Q: What surface of the target, a DUF3010 family protein from Photobacterium, does this antibody Fv cover? These are the starting sequences.

Target: MKIFAVELKGNEAFLCLLSLNQGMFSIPDCRSQKLVLNNAFDNEQMRHFQKTFQKLVEDYQVEKVVIKTRETRGKQAGSAESFKMETAIQLIQDLDVAFISNADIKQKLKHNPLSIDFRGTGLRQFQENAFVAGYAFLSK

Starting design: VH: QVQLQESGPGLVKPSETLSLTCSVSGASFNWYLLIWIRQPAGKGLEWIGRFLVNGRVFYNPSLRSRVTMSVDTSKNQFSLKLTSVTAADTAVYYCARVRLPPRGEEMESYWGQGTLVTVSS VL: DIQMTQSPATLSASVGDRVSITCRASQSIDNYLAWYQQKPGKAPKLLIYKASKLQSGVPSRFSGSGSGSEFTLTISSLQPDDFAIYYCQQYYDREWTFGQGTKVEIK

Co-folded model of the target and the binder:
């Protein structure tokens, strides 16, 4: 299964392309490590974000998008932009979107510890949370 | 026990392509880094590239335009190609298999014995 | 890329001496530093990882210290088997680099 794992933080979507086939994890090369939503009050920038994301999903033959959840209330709540980006992704026609919480990630990692230091992945440091979320989602 | 062995022509003509294969026995490739390193006679170690199996390849910037690494997991082999070689590419070439564990666990670093490649007319 | 500078280039010492080799990084690499030993005609052997962690099977006379940009390999009592070339290597970023090497010779 090939997935696009996503962390939405501030006005940025951090991306990680990840697959699991016959017990082997892979981190395929991907041309985009993040997308930025510069102005969420601009309808064309919202459409551009959605279309760019959709193009990545199509070009890399992604089977499922996995979004790391965040709080909706309180001091630790996600930004308004993060929920706008999430909605734009969910509304892409025929796209299979799943969610994974911090609690689910923690439980999966307890059962399936990572076998590699993040430095060994070659991903950008800002992709770490997306990578861990995707790894956890694909783990038993 | 993990064992690595380099193979390929020991002599390559200038302007041609240097091609090497590393055979790995006794271990899987999942979450391991596959690496090529070279050492000219009497000089230091120079990494060529690193490859996370079924993942991303990163090359030494000084060689990036001439180097390609690939892997064949069905044969437990990974390969190096270096194009447009000159005498400066004469070196002992090593392959290596490295694991960078996430929690202060012991690093694994297994090297082949090396193979000399001479670039000469 | 991150440049690694070793000093000295050559170190002459006697059996039983305490010797130290330094390695300086061009930027902070935290503790993502390895030390390798290489004997003539052989592949390098990993001695130390994470700046200070001793690999299994490596004699306890070897130790590593430092973090950030300055690191030291120390051999507390030099043995005949320790005359070799020593390399530091950073694995902090994806473009790995080695120091130029330090040759330890018999005085």
């Amino acid at each position: 299964m090939k997935i696009f794992a996503v962390e939405l933080k501030g006005n940025e979507a951090f991306l990680c392309l990840l697959s699991l086939n016959q017990g082997m994890f892979s981190i395929p090369d991907c041309r985009s490590q993040k997308l930025v939503l510069n102005n969420a009050f601009d309808n064309e920038q919202m459409r551009h974000f959605q279309k760019t994301f959709q193009k990545l999903v199509e070009d890399y033959q992604v089977e499922k998008v996995v979004i790391k959840t965040r709080e909706t209330r309180g001091k630790q709540a996600g930004s308004a932009e993060s929920f706008k980006m999430e909605t734009a992704i969910q509304l892409i026609q025929d796209l299979d979107v799943a969610f994974i919480s911090n609690a689910d990630i923690k439980q999966k990692l307890k059962h399936n510890p990572l076998s590699i230091d993040f430095r060994g992945t070659g991903l950008r440091q800002f992709q770490e949370n997306a990578f861990v979320a995707g790894y956890a989602f694909l783990s038993k | 026990q993990v064992q690595l062995q380099e193979s390929g022509p020991g002599l390559v003509k200038p302007s041609e392509t240097l091609s090497l294969t590393c055979s790995v026995s006794g271990a899987s490739f999942n979450w391991y880094l596959l690496i090529w390193i070279r050492q000219p006679a009497g000089k230091g170690l120079e990494w060529i590239g690193r490859f996370l199996v079924n993942g991303r390849v990163f090359y030494n910037p000084s060689l990036r335009s001439r180097v390609t690494m690939s892997v064949d997991t069905s044969k437990n082999q990974f390969s190096l190609k270096l194009t447009s070689v000159t005498a400066a590419d004469t070196a002992v070439y090593y392959c290596a298999r490295v694991r960078l564990p996430p929690r202060g666990e012991e690093m694994e670093s297994y090297w082949g014995q090396g193979t000399l490649v001479t670039v000469s007319s | 890329d991150i440049q690694m500078t070793q000093s000295p280039a050559t170190l002459s010492a006697s059996v039983g001496d305490r010797v130290s080799i330094t390695c300086r990084a061009s930027q902070s690499i935290d503790n993502y530093l390895a030390w390798y030993q290489q004997k003539p005609g052989k592949a390098p052997k990993l001695l130390i990882y994470k700046a200070s962690k001793l690999q299994s099977g490596v004699p306890s006379r070897f130790s590593g210290s430092g973090s950030g940009s300055e690191f030291t390999l120390t051999i507390s009592s030099l043995q005949p088997d320790d005359f070799a070339i020593y390399y530091c290597q950073q694995y902090y970023d994806r473009e790995w680099t080695f120091g130029q090497g330090t040759k330890v010779e018999i005085k």

A: Numbering each chain sequentially, it covers a strand and loop at target M24 to D29, a loop and helical stretch from S115 to R124, and the helix residues F131 and Y135. Heavy W31 lies among hydrophobic side chains there, heavy R56 forms a salt bridge with target D29, and the light chain meets target R119. All structures and binding outcomes here are predictions from a modelled interface, not measurements.

Q: Would heavy R99S with heavy P101M be expected to raise or lower binding relative to the start?

A: Lower it sharply, most likely. In CDR-H3, R99 hydrogen-bonds to the target's S115 backbone, while P101 only grazes S115 to D117. The variant has no reliable pose, so lost reach at 99 and lost rigidity at 101 are both just possibilities.

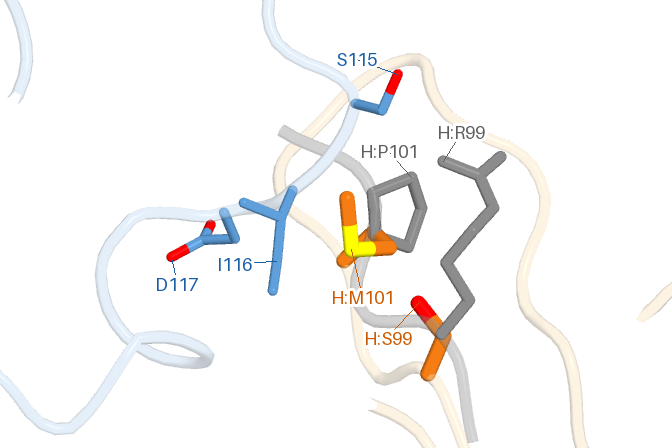
Heavy R99S and P101M laid onto the earlier pose near target S115, I116 and D117, with old side chains gray, new ones orange and target residues blue. Throughout, dashed lines are the polar contacts of just the one model drawn; the text follows the consensus of the predictions, so the two can differ.

Q: What is the expected binding outcome of light Y32V?

A: Probably much diminished binding. This CDR-L1 tyrosine rests against target R119, and with valine the complex cannot be placed with confidence. An aromatic ring offers arginine a broad face, which a short, branched side chain presumably cannot replace.

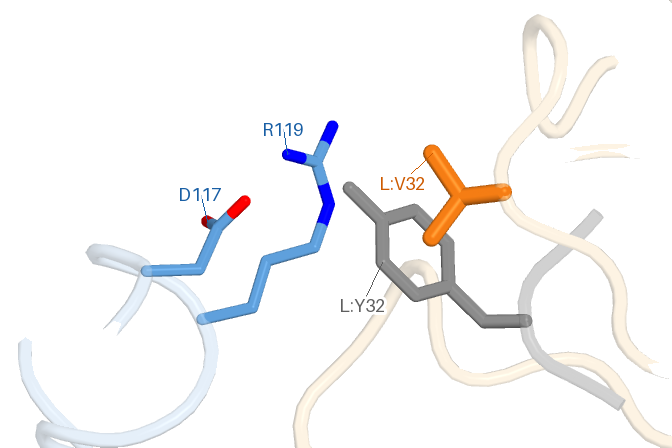
Light Y32V beside target D117 and R119.

Q: Is predicted binding enhanced by light Y32N with light Y91F?

A: No, greatly diminished. Y32 again gives up its ring against target R119, which Y91 in CDR-L3 only brushes, and no dependable pose emerges. Losing Y32 may be enough, but Y91F is not tested alone.

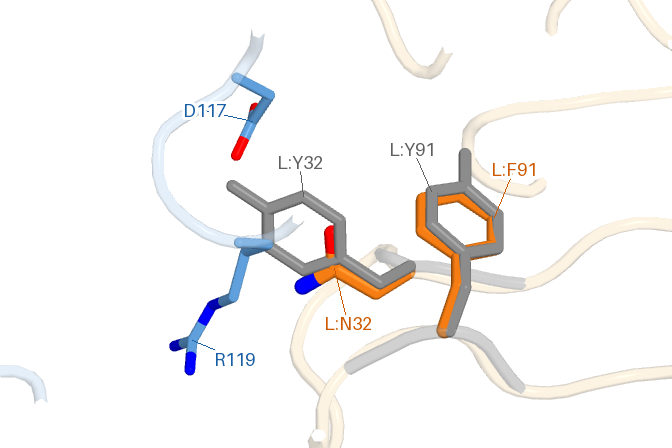
Light Y32N and Y91F laid onto the earlier pose near target D117 and R119.

Q: Should heavy R99E with light Y92H raise or lower binding?

A: Lower it a great deal, most likely. Glutamate cannot donate R99's hydrogen bond to the target's S115 backbone, and histidine shrinks the ring that Y92 lays against target R119. With the pose uncertain, either could be responsible.

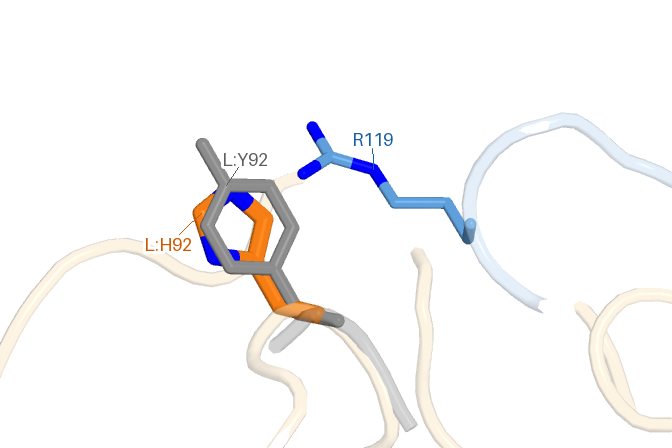
Light Y92H laid onto the earlier pose beside target R119.

Q: What outcome is expected from heavy P101F with light Y32T?

A: Probably far weaker binding. The pair removes a proline at the edge of the target's S115 loop and the ring against target R119. No convincing pose results, as with the other small replacements for Y32.

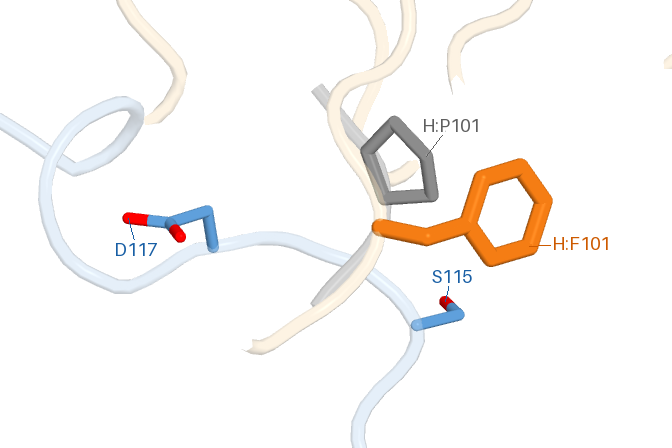
Heavy P101F near target S115 and D117.

Q: Does heavy N54G enhance predicted binding?

A: Yes, greatly, and it becomes the best design so far. In CDR-H2, glycine keeps asparagine's backbone hydrogen bond with target I27. Elsewhere, heavy L100 gains contact with target G120, and light R94 with target G122. Asparagine may fit poorly here, though the local contacts don't explain so large a gain.

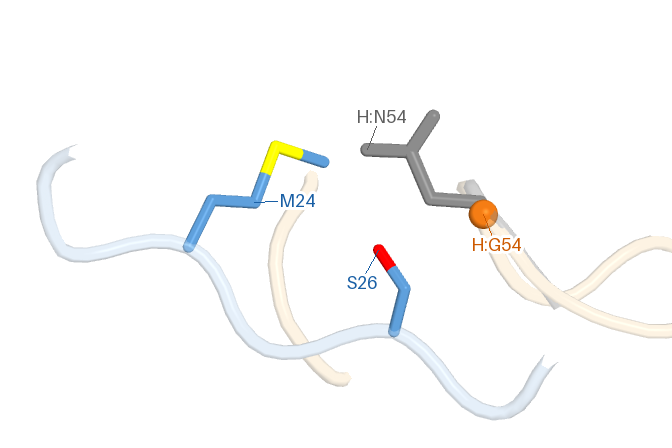
Heavy N54G near target M24 and S26.

Q: Relative to the best design so far, would light Y92W be expected to raise or lower binding?

A: Neither; it would likely leave binding about unchanged, and it is not kept. Like tyrosine, tryptophan lies against target R119 and hydrogen-bonds to it through the backbone. Light Y32 gains a hydrogen bond to target D117, while heavy L100 loses target G120. Either large ring seems to serve.

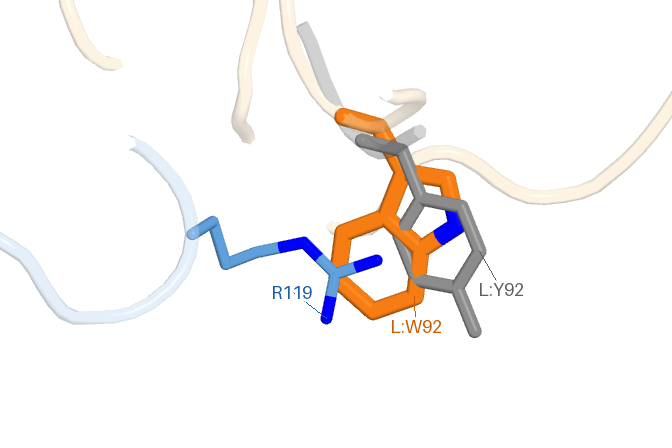
Light Y92W beside target R119.

Q: What is the expected outcome of heavy P102K with light Y32L?

A: Probably much diminished binding. Lysine retains proline's contacts with target S115 and I116, reaches D117 and hydrogen-bonds to the L114 backbone. Leucine still meets target R119, though without a ring. However, heavy W31 loses target S115, and heavy R50 and L100 both lose target G120. The new contacts may come at the expense of the surrounding fit.

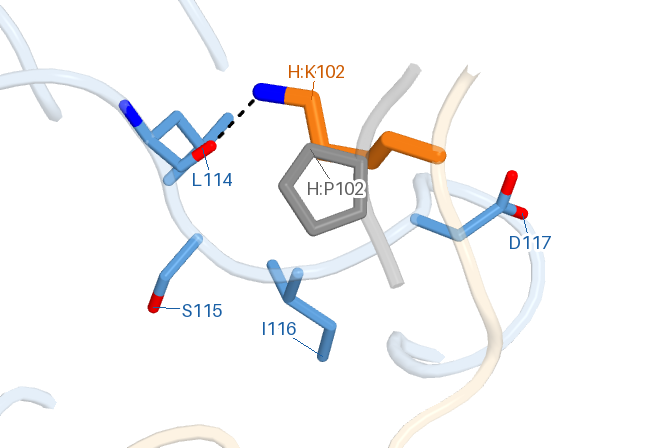
Heavy P102K beside target L114, S115, I116 and D117.

Q: Is predicted binding enhanced by heavy P101D with heavy P102D?

A: No, severely diminished, with no trustworthy pose. P102 normally sits against target S115 and I116, with P101 at the margin. Aspartates could both loosen CDR-H3 and bring unwelcome negative charge near target D117.

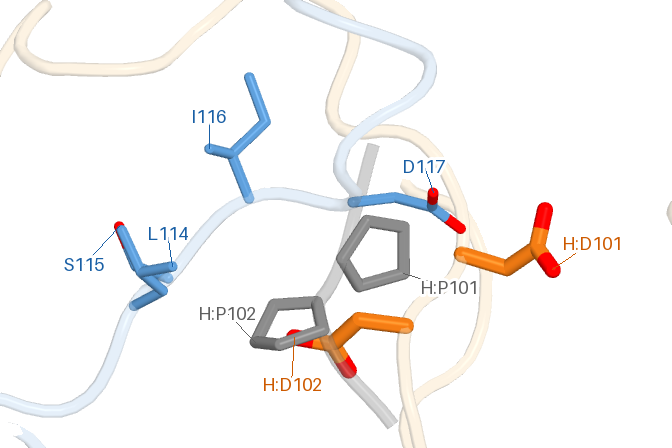
Heavy P101D and P102D near target L114, S115, I116 and D117.

Q: Would heavy P102L with light R94H be expected to raise or lower binding?

A: Lower it greatly, most likely. Leucine keeps proline's contacts and adds target D117. Histidine stays against target G122 and removes a like-charge pairing with target R124. That sounds helpful, but heavy L100 loses its backbone hydrogen bond with target D117 and its contact with G120, which may matter more.

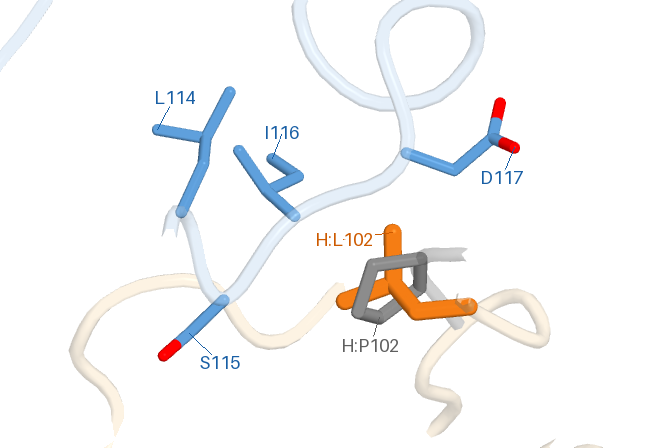
Heavy P102L beside target L114, S115, I116 and D117.

Q: What binding outcome is predicted for heavy L33H with heavy R99I?

A: Probably diminished binding. In CDR-H1, histidine touches target G120 as leucine does. Isoleucine, though, makes no lasting target contact, whereas R99 bonds to the S115 backbone and leans on I116. Heavy R56 also shifts its packing from target D29 to I27, and heavy L100 loses G120. The gains apparently don't cover the losses.

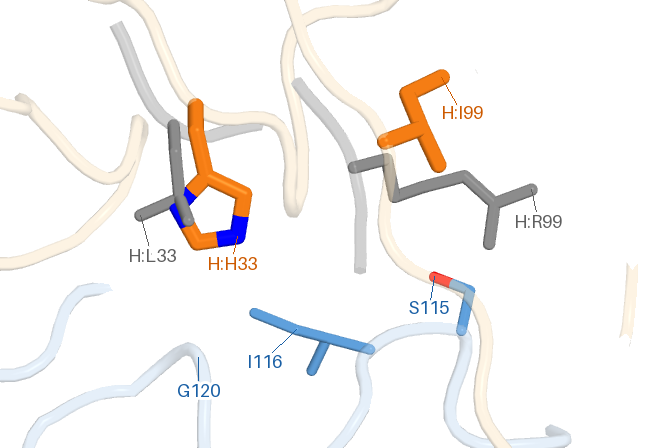
Heavy L33H and R99I near target S115, I116 and G120.

Q: Is binding predicted to be enhanced by heavy G55S with heavy P101I?

A: No, diminished. Serine turns a glancing contact with target I27 into packing and a hydrogen bond to its backbone. Isoleucine remains marginal like the proline, but heavy R99 loses its bond to target S115, and heavy L100 loses G120. A disturbed CDR-H3 may outweigh a local gain in CDR-H2.

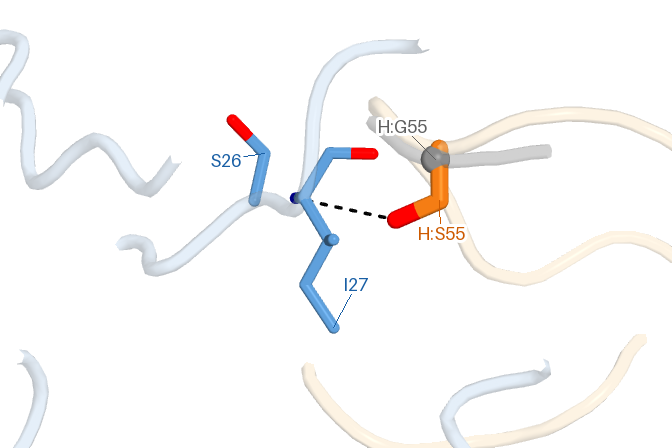
Heavy G55S beside target S26 and I27.

Q: Should heavy L52T with heavy G54S raise or lower binding?

A: Lower it steeply, most likely. L52 rests on target T121, and G54 shares a backbone hydrogen bond with target I27. The variant's placement is unreliable. A smaller, more polar residue at 52 could weaken the packing, but its effect can't be separated from the serine's.

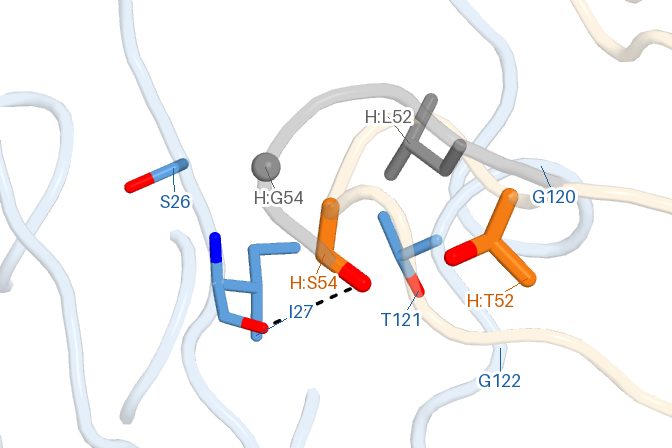
Heavy L52T and G54S near target S26, I27, G120, T121 and G122.

Q: What is the expected outcome of heavy R99Y with heavy L100M?

A: Probably improved binding, and both changes join N54G in the best design so far. Tyrosine gives up arginine's bond to target S115 and only skims that residue, so the bond appears dispensable. Methionine keeps leucine's backbone bond with target D117 and its contacts with R119 and G120, and also packs against D117. Heavy P102 reaches target L114, and light Y32 hydrogen-bonds to D117. Flexible methionine may follow this surface better, though neither change is isolated.

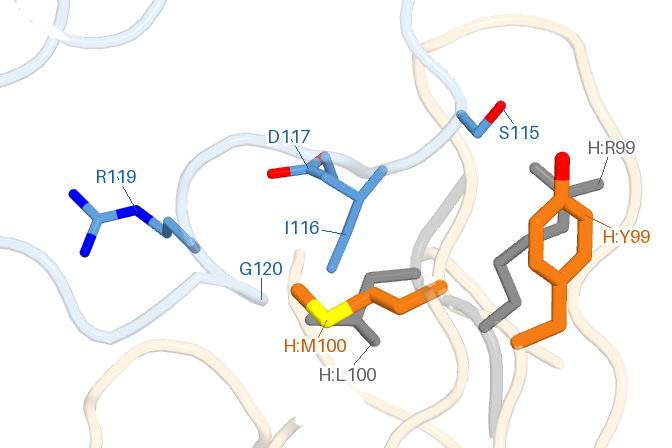
Heavy R99Y and L100M near target S115, I116, D117, R119 and G120.

Q: Does heavy G54M with heavy P101H enhance predicted binding?

A: No, it diminishes it greatly. Where G54 now only skirts target S26 to P28, methionine packs against M24 and bonds through its backbone to S26. Histidine, like proline, hardly meets the target. Heavy Y99 and G104 gain hydrogen bonds, but heavy L52 loses target I116, and heavy M100 loses its packing on D117 and G120. Replacing the proline may again reshape CDR-H3, though methionine could share the cost.

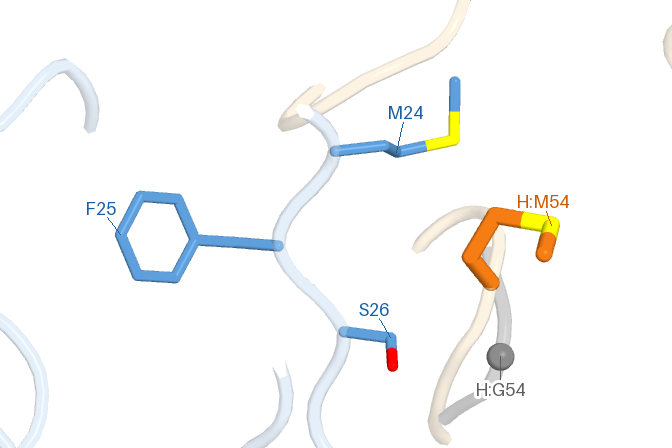
Heavy G54M beside target M24, F25 and S26.

Q: Relative to the best design so far, would heavy G54F with heavy G55S be expected to raise or lower binding?

A: Raise it, most likely, and both are kept. The glycines make only faint contact, whereas phenylalanine settles against target M24 and serine packs on I27 and hydrogen-bonds to its backbone. Heavy R56 gains a backbone bond with I27, while heavy N30 loses its bond to target F25. Hydrophobic packing and hydrogen bonding plausibly work together here, this time with heavy P101 intact.

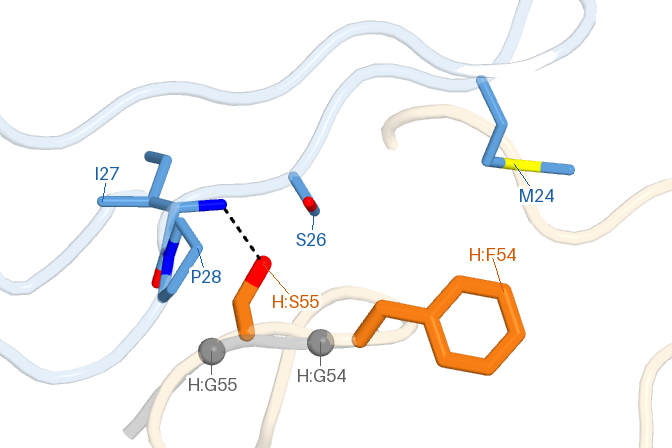
Heavy G54F and G55S near target M24, S26, I27 and P28.

Q: Which design is best overall?

A: That one, carrying heavy N54F, G55S, R99Y and L100M relative to the start. It is predicted to bind far better than the starting design, with a confidently modelled interface.

Final design: VH: QVQLQESGPGLVKPSETLSLTCSVSGASFNWYLLIWIRQPAGKGLEWIGRFLVFSRVFYNPSLRSRVTMSVDTSKNQFSLKLTSVTAADTAVYYCARVYMPPRGEEMESYWGQGTLVTVSS VL: DIQMTQSPATLSASVGDRVSITCRASQSIDNYLAWYQQKPGKAPKLLIYKASKLQSGVPSRFSGSGSGSEFTLTISSLQPDDFAIYYCQQYYDREWTFGQGTKVEIK

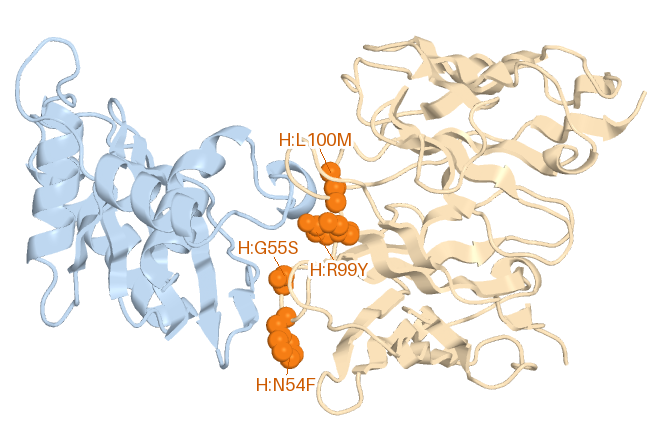
The whole final complex, with the target pale blue, the binder pale orange and side chains that differ from the start as orange spheres.

Q: What does this target want from a binder?

A: Around target D117 to G120, the predictions favor large aromatic rings against R119: tyrosine at light 32, and tyrosine or tryptophan at light 92. They also favor a hydrophobic residue at heavy 100, methionine alongside Y99 in the best design, with its backbone bonded to D117. Light K50 adds a salt bridge to that aspartate.

Along target M24 to D29, they favor heavy F54 against M24 together with heavy S55 bonded to the I27 backbone, although glycine at 54 also beats asparagine. Heavy R56 pairs with target D29, and heavy W31 lies against target F25, I116, F131 and Y135, but neither is varied, so their importance is inferred from contacts.

The predictions argue against shrinking light Y32 and, more tentatively, against replacing heavy P101 or P102. Every variant lacking either proline fares worse, though each carries a second change. New contacts seem to be worth little when they unsettle the fit of CDR-H3 along target S115 to G120.